# A Minibinder on a Pentapeptide Repeat Protein

## The target and its site

The target is a pentapeptide repeat-containing protein from *Xanthomonas*, possibly one domain of it. Proteins of this family coil their short repeats into a regular, ladder-like helix of strands.

Target sequence: MGEQVIRIQCQDGNVLELPVDVLAKADFTGGNFHRAVFTQENLEESDFSDADLRGSLLDGANLRRGVLKGARLMNALLVNAVMEGCDLRNSSLVGAVLDGADLRNSDLSDADIAFSSLKKADVRGAKFLCKRIESADLQGLVFDEATIFPDGWVPGRGMLE

The binder is a 75-residue minibinder.

Starting binder sequence: DLDGYPEEDKIEFAEAALKRLKKLYENGDPNSPDFKRALKTLELHYKSIFSGDKYSKKAKELKKKIEEVIKKIKQ

Folding the sequences together gives this model.
């Protein structure tokens, strides 16, 4: 049998050759995925701990129950990404776009969301204990009584609506 | 305030903010909430990078690009 390689495009024209059979449940810890194109890919349960995902395209990607602890997601596009049950602790999401993302039951403790957009994102059941929430665009954020927000932060008047 | 981030990261934040603002400008509604937020975000990143005394040649080039875009928008 030959080696299994999946090719992932980068926005700069480079191609990443990943030594994996499938992208799901893969170990990508500490990897360099700067500006990689993962649009609509199945990354379910993959481990991106401490990976460099700056400027990556993850729109519509399935990251369900993925581990993104400490990941660098600055300026990443995650529109409508499936991120239910993700571990995002200590990640940087500065400037990231998570509009419409499914973040149910995810853990964003100590994640930095400065200048990010989470319009209409679903954070029901999430530990939304992120840093610098004040500068994020949370218009239409979907949350419930199980959602945990930072101490001293007051959601909009529609928190329980 | 992004003082905990190295200059390299701050440059990327500002570049992404500039790209986003230009894309929204193409849609032609400078009064939309999205456009106003994008402009405010770019201005905050500009302030973050250029509030100190020293910054790289790459940062100086970005500064000029940002200033030109803001000037055009405010004409």
């Amino acid at each position: 049998m030959g080696e299994q390689v999946i090719r992932i495009q980068c926005q700069d024209g480079n191609v990443l050759e990943l030594p994996v059979d499938v992208l799901a449940k893969a170990d990508f810890t500490g990897g360099n995925f700067h500006r990689a194109v993962f649009t609509q890919e199945n990354l379910e349960e993959s481990d991106f701990s401490d990976a460099d995902l700056r400027g990556s395209l993850l729109d519509g990607a399935n990251l369900r129950r993925g581990v993104l602890k400490g990941a660098r997601l600055m300026n990443a596009l995650l529109v409508n990404a499936v991120m239910e049950g993700c571990d995002l602790r200590n990640s940087s999401l500065v400037g990231a776009v998570l509009d419409g993302a499914d973040l149910r039951n995810s853990d964003l403790s100590d994640a930095d969301i400065a200048f990010s957009s989470l319009k209409k994102a679903d954070v029901r059941g999430a530990k939304f204990l992120c840093k610098r929430i004040e500068s994020a665009d949370l218009q239409g954020l979907v949350f419930d009584e199980a959602t945990i927000f930072p101490d001293g932060w007051v959601p909009g008047r529609g928190m329980l609506e | 305030d992004l003082d905990g981030y190295p200059e390299e990261d701050k440059i990327e934040f500002a570049e992404a903010a500039l790209k986003r603002l230009k894309k929204l400008y193409e849609n032609g509604d400078p009064n939309s909430p999205d456009f106003k937020r994008a402009l405010k975000t770019l201005e905050l990143h500009y302030k973050s990078i250029f509030s100190g005394d020293k910054y790289s040649k790459k940062a100086k080039e970005l500064k000029k690009k940002i200033e030109e875009v803001i000037k055009k928008i405010k004409q």

The site mixes three kinds of surface. Arg54, Arg72, Lys119 and Arg132 are basic; Asp112, Glu134 and Asp137 are acidic; Met74, Val94, Phe115, Met159 and Leu160 are greasy. The starting binder meets it with an N-terminal loop and two helices. Everything here is computed, not measured: both the structures and the verdicts on binding come from modelled complexes of the two proteins.

Each mutant is compared with the baseline, the best design so far. At the outset, that is the starting binder.

## Helix 1 over the arginines

The opening mutant carries E8R. In the baseline, Glu8 on helix 1 forms a salt bridge with the target's Arg54. E8R appears detrimental to binding, as predicted, so the baseline stays. The new side chain has no reliable modelled position, but an arginine facing Arg54 probably swaps attraction for repulsion.

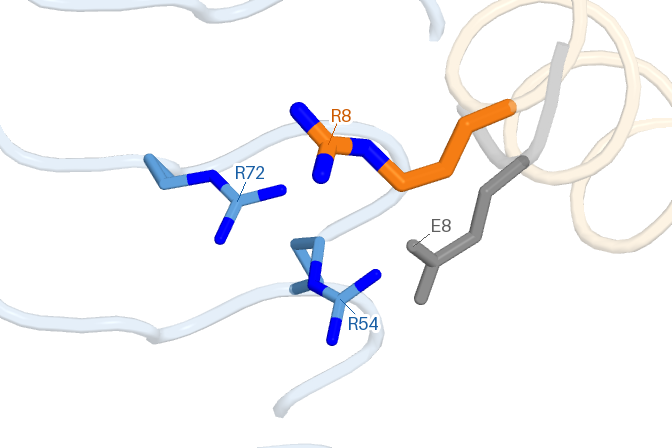
E8R in close-up, with the old side chain in gray, the new one in orange and the target's Arg54 and Arg72 in blue. These views use one predicted model apiece and draw its polar contacts as dashes; the text goes by what most predictions agree on, which may be fewer bonds.

Next comes F13M. Phe13, further along helix 1, packs against the target's Met74 and Val94. Annotation: F13M, predicted, probably a worse binder. The baseline is kept. Methionine is also greasy but lacks the flat ring, which may matter here; its placement is too uncertain to show more.

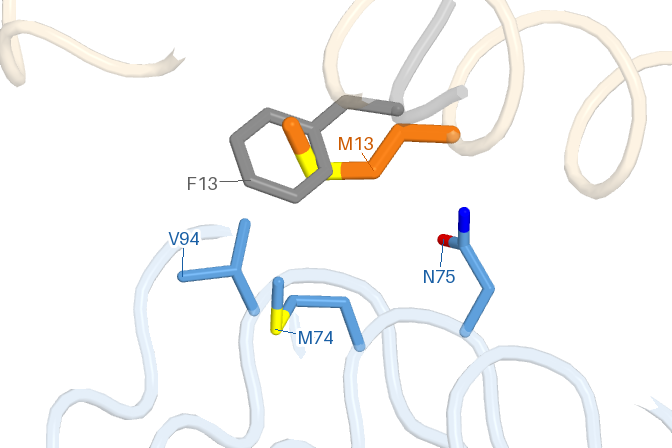
F13M beside the target's Met74, Asn75 and Val94.

The next change is D9W. Asp9 forms salt bridges with the target's Arg54 and Arg72 and also rests on Met74. Where D9W is made, this binder's predicted affinity slips, and the baseline is unchanged. The model cannot settle where the tryptophan goes. A likely cost is the lost negative charge between two arginines.

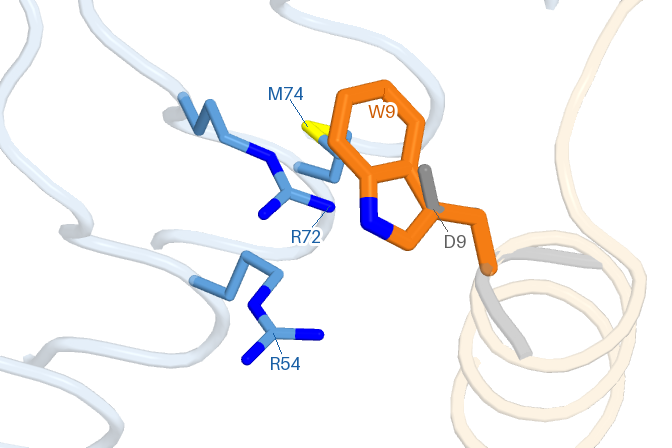
D9W laid onto the baseline's pose, with the target's Arg54, Arg72 and Met74.

E8V returns to Glu8 and its salt bridge with Arg54. It is through E8V that the binder is modified, and its predicted affinity for the target falls. The change is dropped. No dependable pose emerges, but valine has no charge to offer Arg54, which fits the result for E8R too.

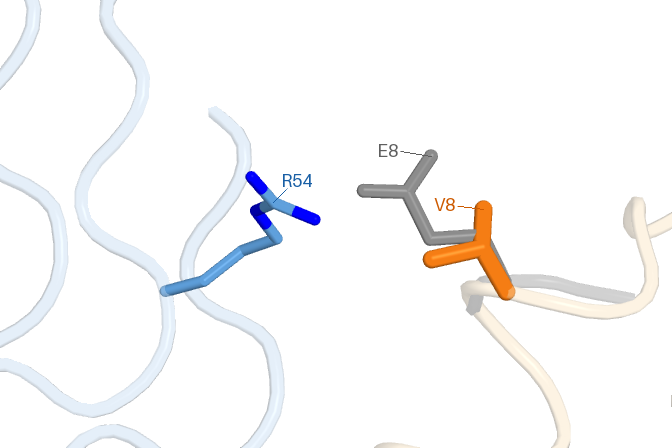
E8V laid onto the baseline's pose, with the target's Arg54.

D9K reverses the charge at Asp9, the partner of Arg54 and Arg72. D9K appears detrimental to binding in the prediction, and the baseline stands. The lysine's position is unresolved. Like D9W it removes the acid, and it probably adds repulsion as well.

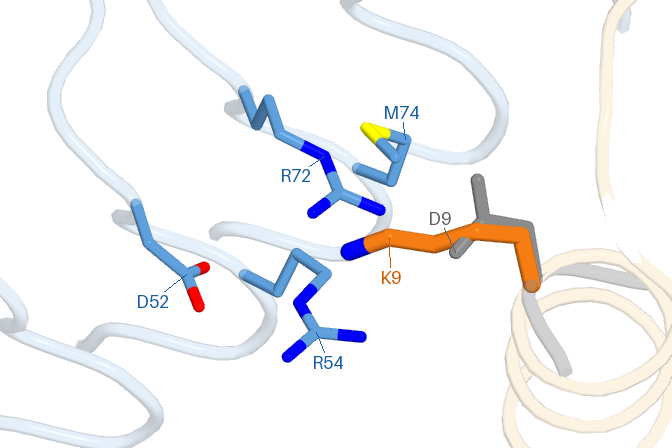
D9K laid onto the baseline's pose, with the target's Asp52, Arg54, Arg72 and Met74.

## Helix 2 and the N-terminal loop

R37Y moves to helix 2, where Arg37 packs on the target's Asp137 and forms a salt bridge with it. Annotation: R37Y, by the model's estimate, probably a worse binder. Arg37 remains in the baseline. The tyrosine is not confidently placed; being neutral, it cannot replace the salt bridge, a plausible reason for the loss.

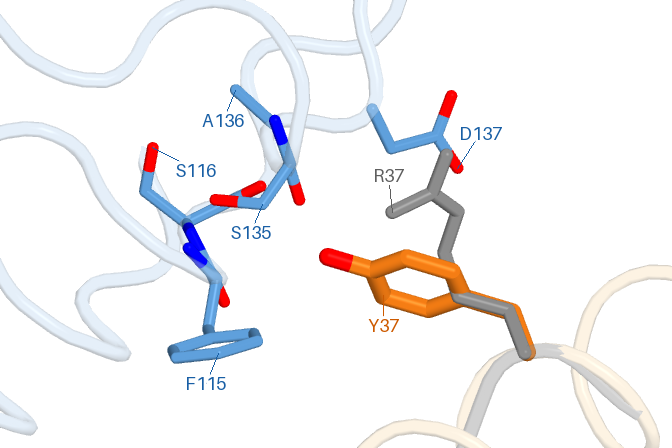
R37Y laid onto the baseline's pose, with the target's Phe115, Ser116, Ser135, Ala136 and Asp137.

L2Y alters the N-terminal loop, where Leu2 packs on the target's Phe115. Where L2Y is made, this binder's predicted affinity slips, and the change is not carried forward. With no firm pose for the tyrosine, the contacts leave the result unexplained; its larger, partly polar side chain may simply suit the spot less well.

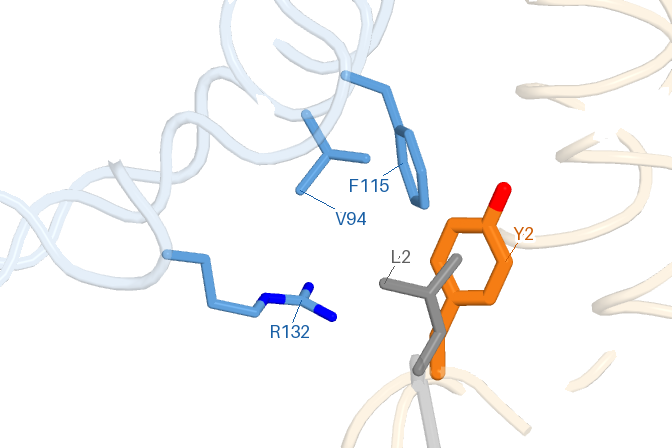
L2Y beside the target's Val94, Phe115 and Arg132.

L2T tries a smaller, more polar residue in place of the same leucine. It is through L2T that the binder is modified, and its predicted affinity for the target falls. Leu2 stays. The threonine's pose is also unclear, but it offers less greasy surface to Phe115. Taken with L2Y, this suggests that both size and greasiness count here.

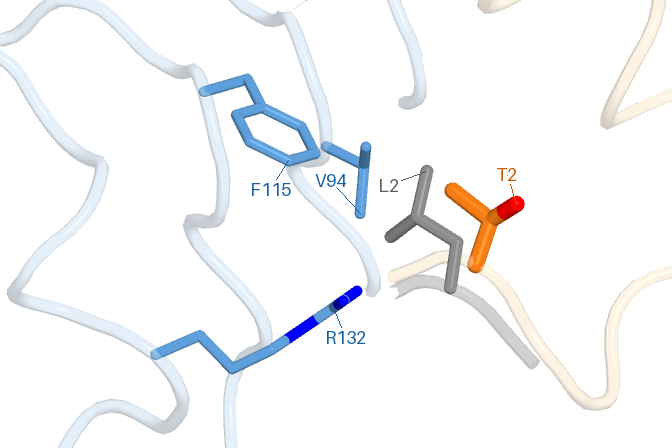
L2T beside the target's Val94, Phe115 and Arg132.

## From Arg54 across to Phe115

E8L puts another greasy residue where Glu8 pairs with Arg54. E8L appears detrimental to binding, again as a prediction, and the baseline holds. The leucine has no trustworthy placement. Arginine, valine and leucine share one deficit at this position: none carries a negative charge.

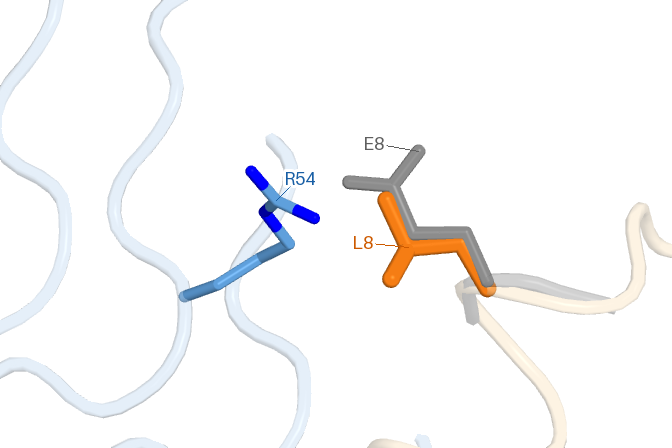
E8L laid onto the baseline's pose, with the target's Arg54.

P6S/T41V makes two changes together. Pro6, in the loop, has no steady contact with the target; Thr41, on helix 2, packs on Phe115. Annotation: P6S/T41V, predicted, probably a much better binder. Both changes enter the baseline. Ser6 still makes no steady contact, and Val41 still packs on Phe115, while the side chain of Arg37 gains a hydrogen bond to the backbone of the target's Ser116. Valine is greasier than threonine, which may suit Phe115, but the pair is never split, so neither change can claim the gain.

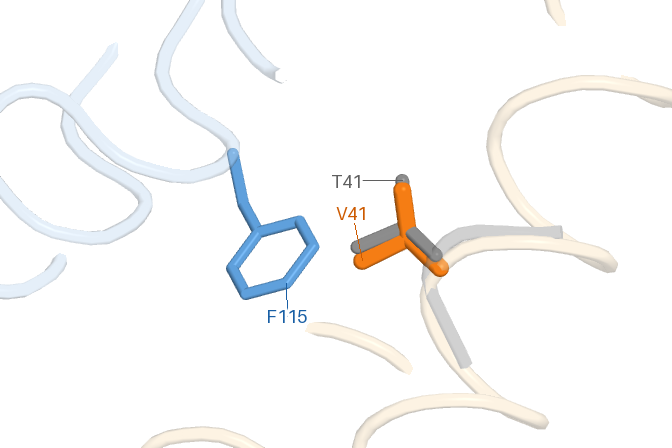
T41V beside the target's Phe115.

F13M is now made on the new baseline, where Phe13 still packs on Met74 and Val94. Where F13M is made, this binder's predicted affinity slips, and Phe13 is retained. Met13 reaches Met74, Val94 and also Asn75, and Asp9 now packs on Met74, but Glu8 loses its salt bridge with Arg54. That loss may outweigh the added packing.

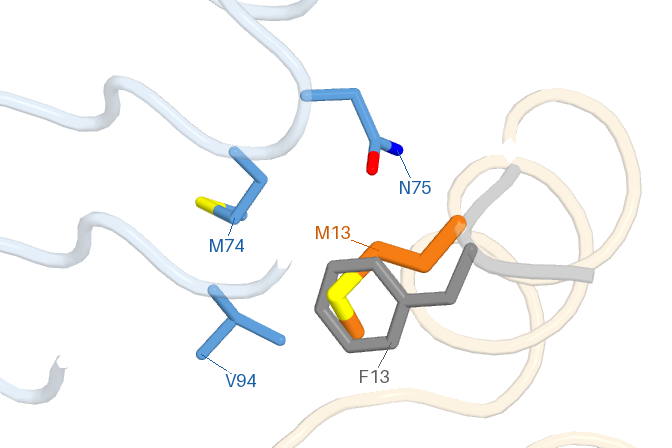
F13M, on the new baseline, beside the target's Met74, Asn75 and Val94.

A17V/H45Y pairs a helix 1 change with a helix 2 change. Ala17 has no steady target contact, whereas His45 packs on Phe115. It is through A17V/H45Y that the binder is modified, and its predicted affinity for the target falls sharply. Neither change is kept. Neither new side chain is reliably placed, so the contacts give no reason, and the pair alone cannot apportion blame.

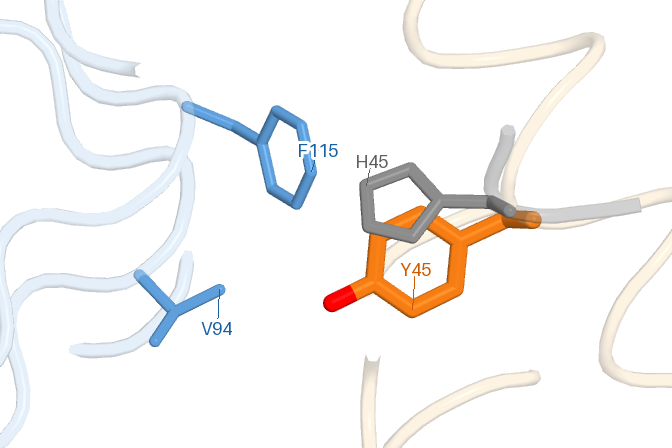
H45Y, from the double mutant, beside the target's Val94 and Phe115.

F13M/A17V joins the methionine that replaces Phe13, on Met74 and Val94, to a valine at the contact-free Ala17. F13M/A17V appears strongly detrimental to binding in the prediction, and the baseline is untouched. Met13 keeps both its partners, Val17 touches nothing steadily, and Asp9 gains packing on Met74. Yet the binder shifts: Leu2 leaves Phe115, and Asp34 loses its salt bridge with the target's Lys119. Arg20 also moves away from Lys119, easing a like-charge clash. The lost contacts probably cost more than that relief returns.

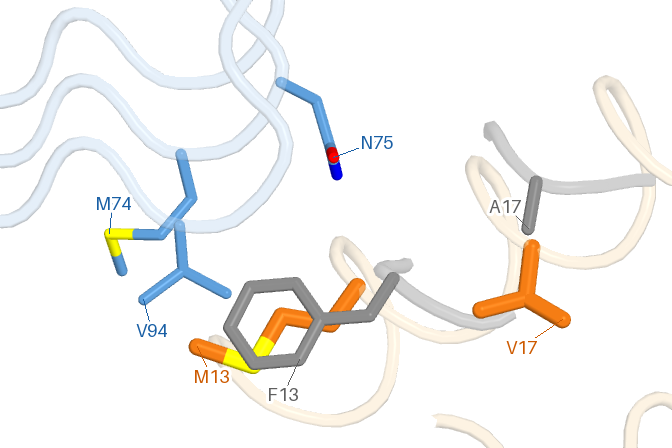
F13M/A17V beside the target's Met74, Asn75 and Val94.

H45Y now stands alone, replacing the histidine that packs on Phe115. Annotation: H45Y, predicted, probably a much worse binder. His45 stays in the baseline. The tyrosine's pose is uncertain, so the contacts do not explain the drop; perhaps the bulkier ring is hard to fit.

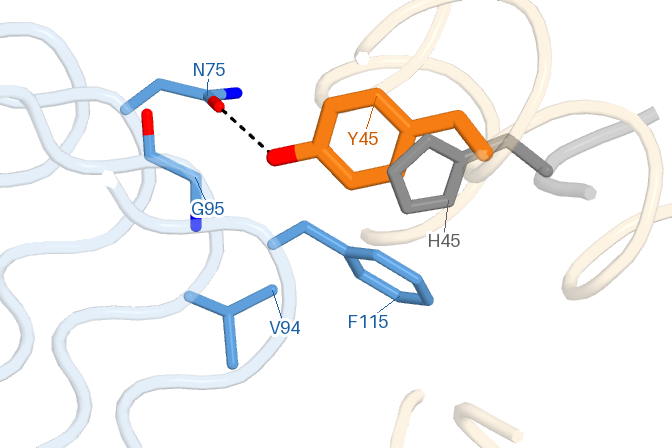
H45Y beside the target's Asn75, Val94, Gly95 and Phe115.

## Aromatic neighbours at Phe115

L44Y changes the residue next door, Leu44, which also packs on Phe115. Where L44Y is made, this binder's predicted affinity climbs, and Tyr44 joins the baseline. It packs on Phe115 just as the leucine does, so the list of contacts does not account for the gain. An aromatic ring against Phe115 is a reasonable guess.

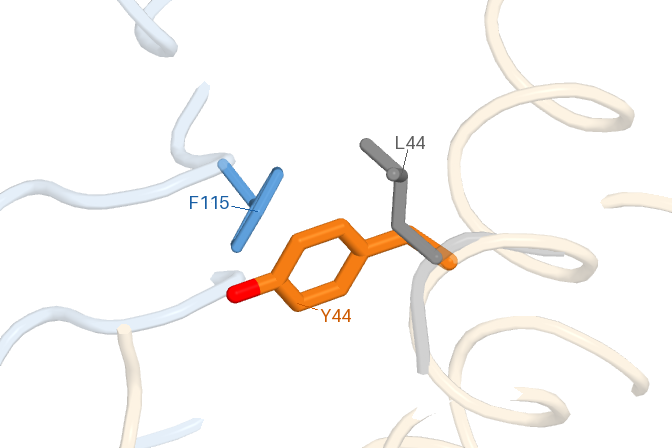
L44Y beside the target's Phe115.

F13M/H45Y combines two changes, at Phe13 on Met74 and Val94 and at His45 on Phe115. It is through F13M/H45Y that the binder is modified, and its predicted affinity for the target drops steeply. The baseline keeps both original residues. Both new side chains hold the old contacts, and Glu12 even gains packing on the target's His34. Contacts alone, then, do not explain the fall.

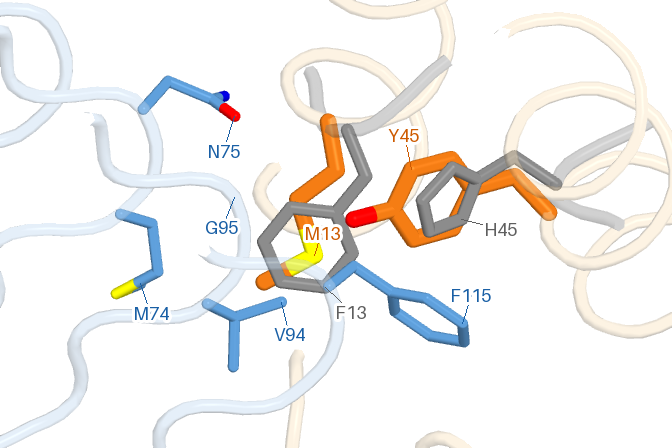
F13M/H45Y beside the target's Met74, Asn75, Val94, Gly95 and Phe115.

S32D/H45Y couples a loop change at Ser32, which has no steady target contact, with the tyrosine in place of His45 on Phe115. S32D/H45Y appears detrimental to binding, as modelled, and is set aside. Asp32 makes no steady contact, and Tyr45 still packs on Phe115. Nothing in these contacts explains the loss, though a poorly fitting Tyr45 remains possible.

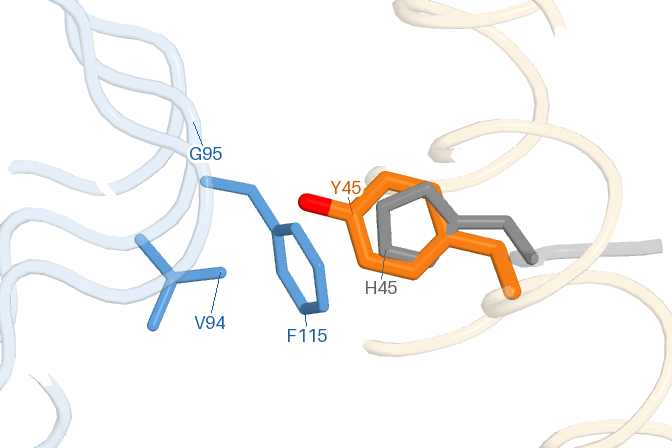
H45Y, from the double mutant with S32D, beside the target's Val94, Gly95 and Phe115.

## The N-terminal tip

D1Y changes the binder's first residue. Asp1 meets the target only through a hydrogen bond from its backbone to Arg132. Annotation: D1Y, predicted, probably a better binder. The change is carried forward. Tyr1 keeps that backbone bond, adds hydrogen bonds to Glu134 and Ser135, and packs on Phe115, Arg132, Glu134, Ser135 and Met159; Leu2 now packs on Arg132 too. A large aromatic side chain that can also hydrogen-bond plausibly suits this mixed patch.

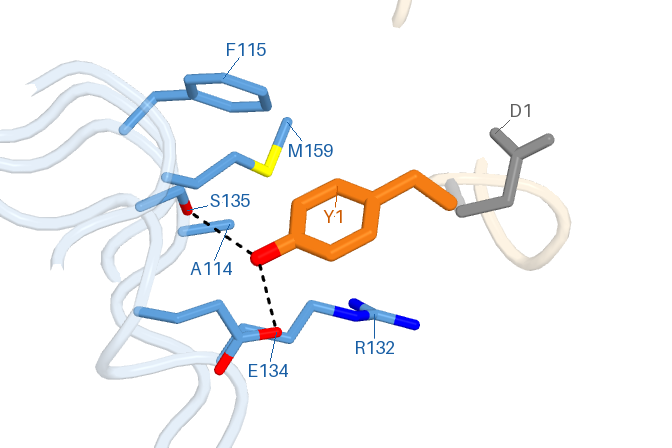
D1Y beside the target's Ala114, Phe115, Arg132, Glu134, Ser135 and Met159.

The best design overall therefore carries D1Y/P6S/T41V/L44Y, and its predicted binding is far better than the starting binder's.

Final binder sequence: YLDGYSEEDKIEFAEAALKRLKKLYENGDPNSPDFKRALKVLEYHYKSIFSGDKYSKKAKELKKKIEEVIKKIKQ

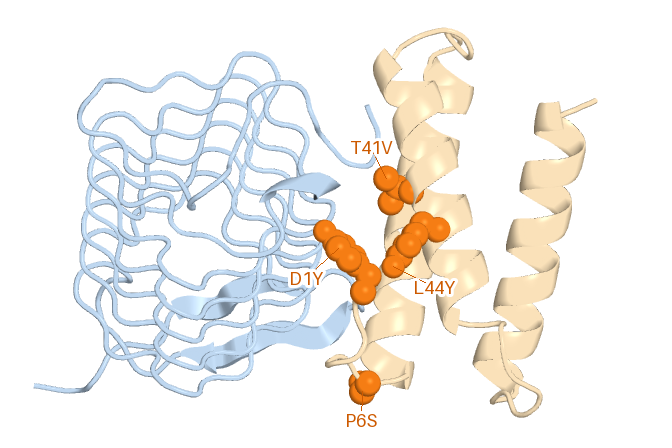
The whole final complex, with the target in pale blue, the binder in pale orange and the side chains that differ from the start as orange spheres.

## What this target wants from a binder

The predictions favor acids on helix 1 facing Arg54 and Arg72. Asp9 and Glu12 hold these arginines in the final model. Glu8's salt bridge is no longer among the final contacts, yet every replacement tried there scores as a loss, so keeping the acid is the safer choice. Phe13 should stay aromatic over Met74 and Val94: methionine does worse even when it keeps those contacts.

Around Phe115, the predictions favor leucine at position 2 and tyrosine at 44. Valine at 41 is promising but was tested only alongside P6S. His45 is best left alone, since tyrosine there loses by itself and in every combination tried. Arg37 should keep its positive charge near Asp137. At the tip, Tyr1 offers both packing and hydrogen bonds to the patch around Arg132 and Glu134.

What to avoid is removing or reversing charge opposite the arginines, and assuming that a preserved contact means preserved binding. A17V also calls for caution, although it was only ever tried with another change.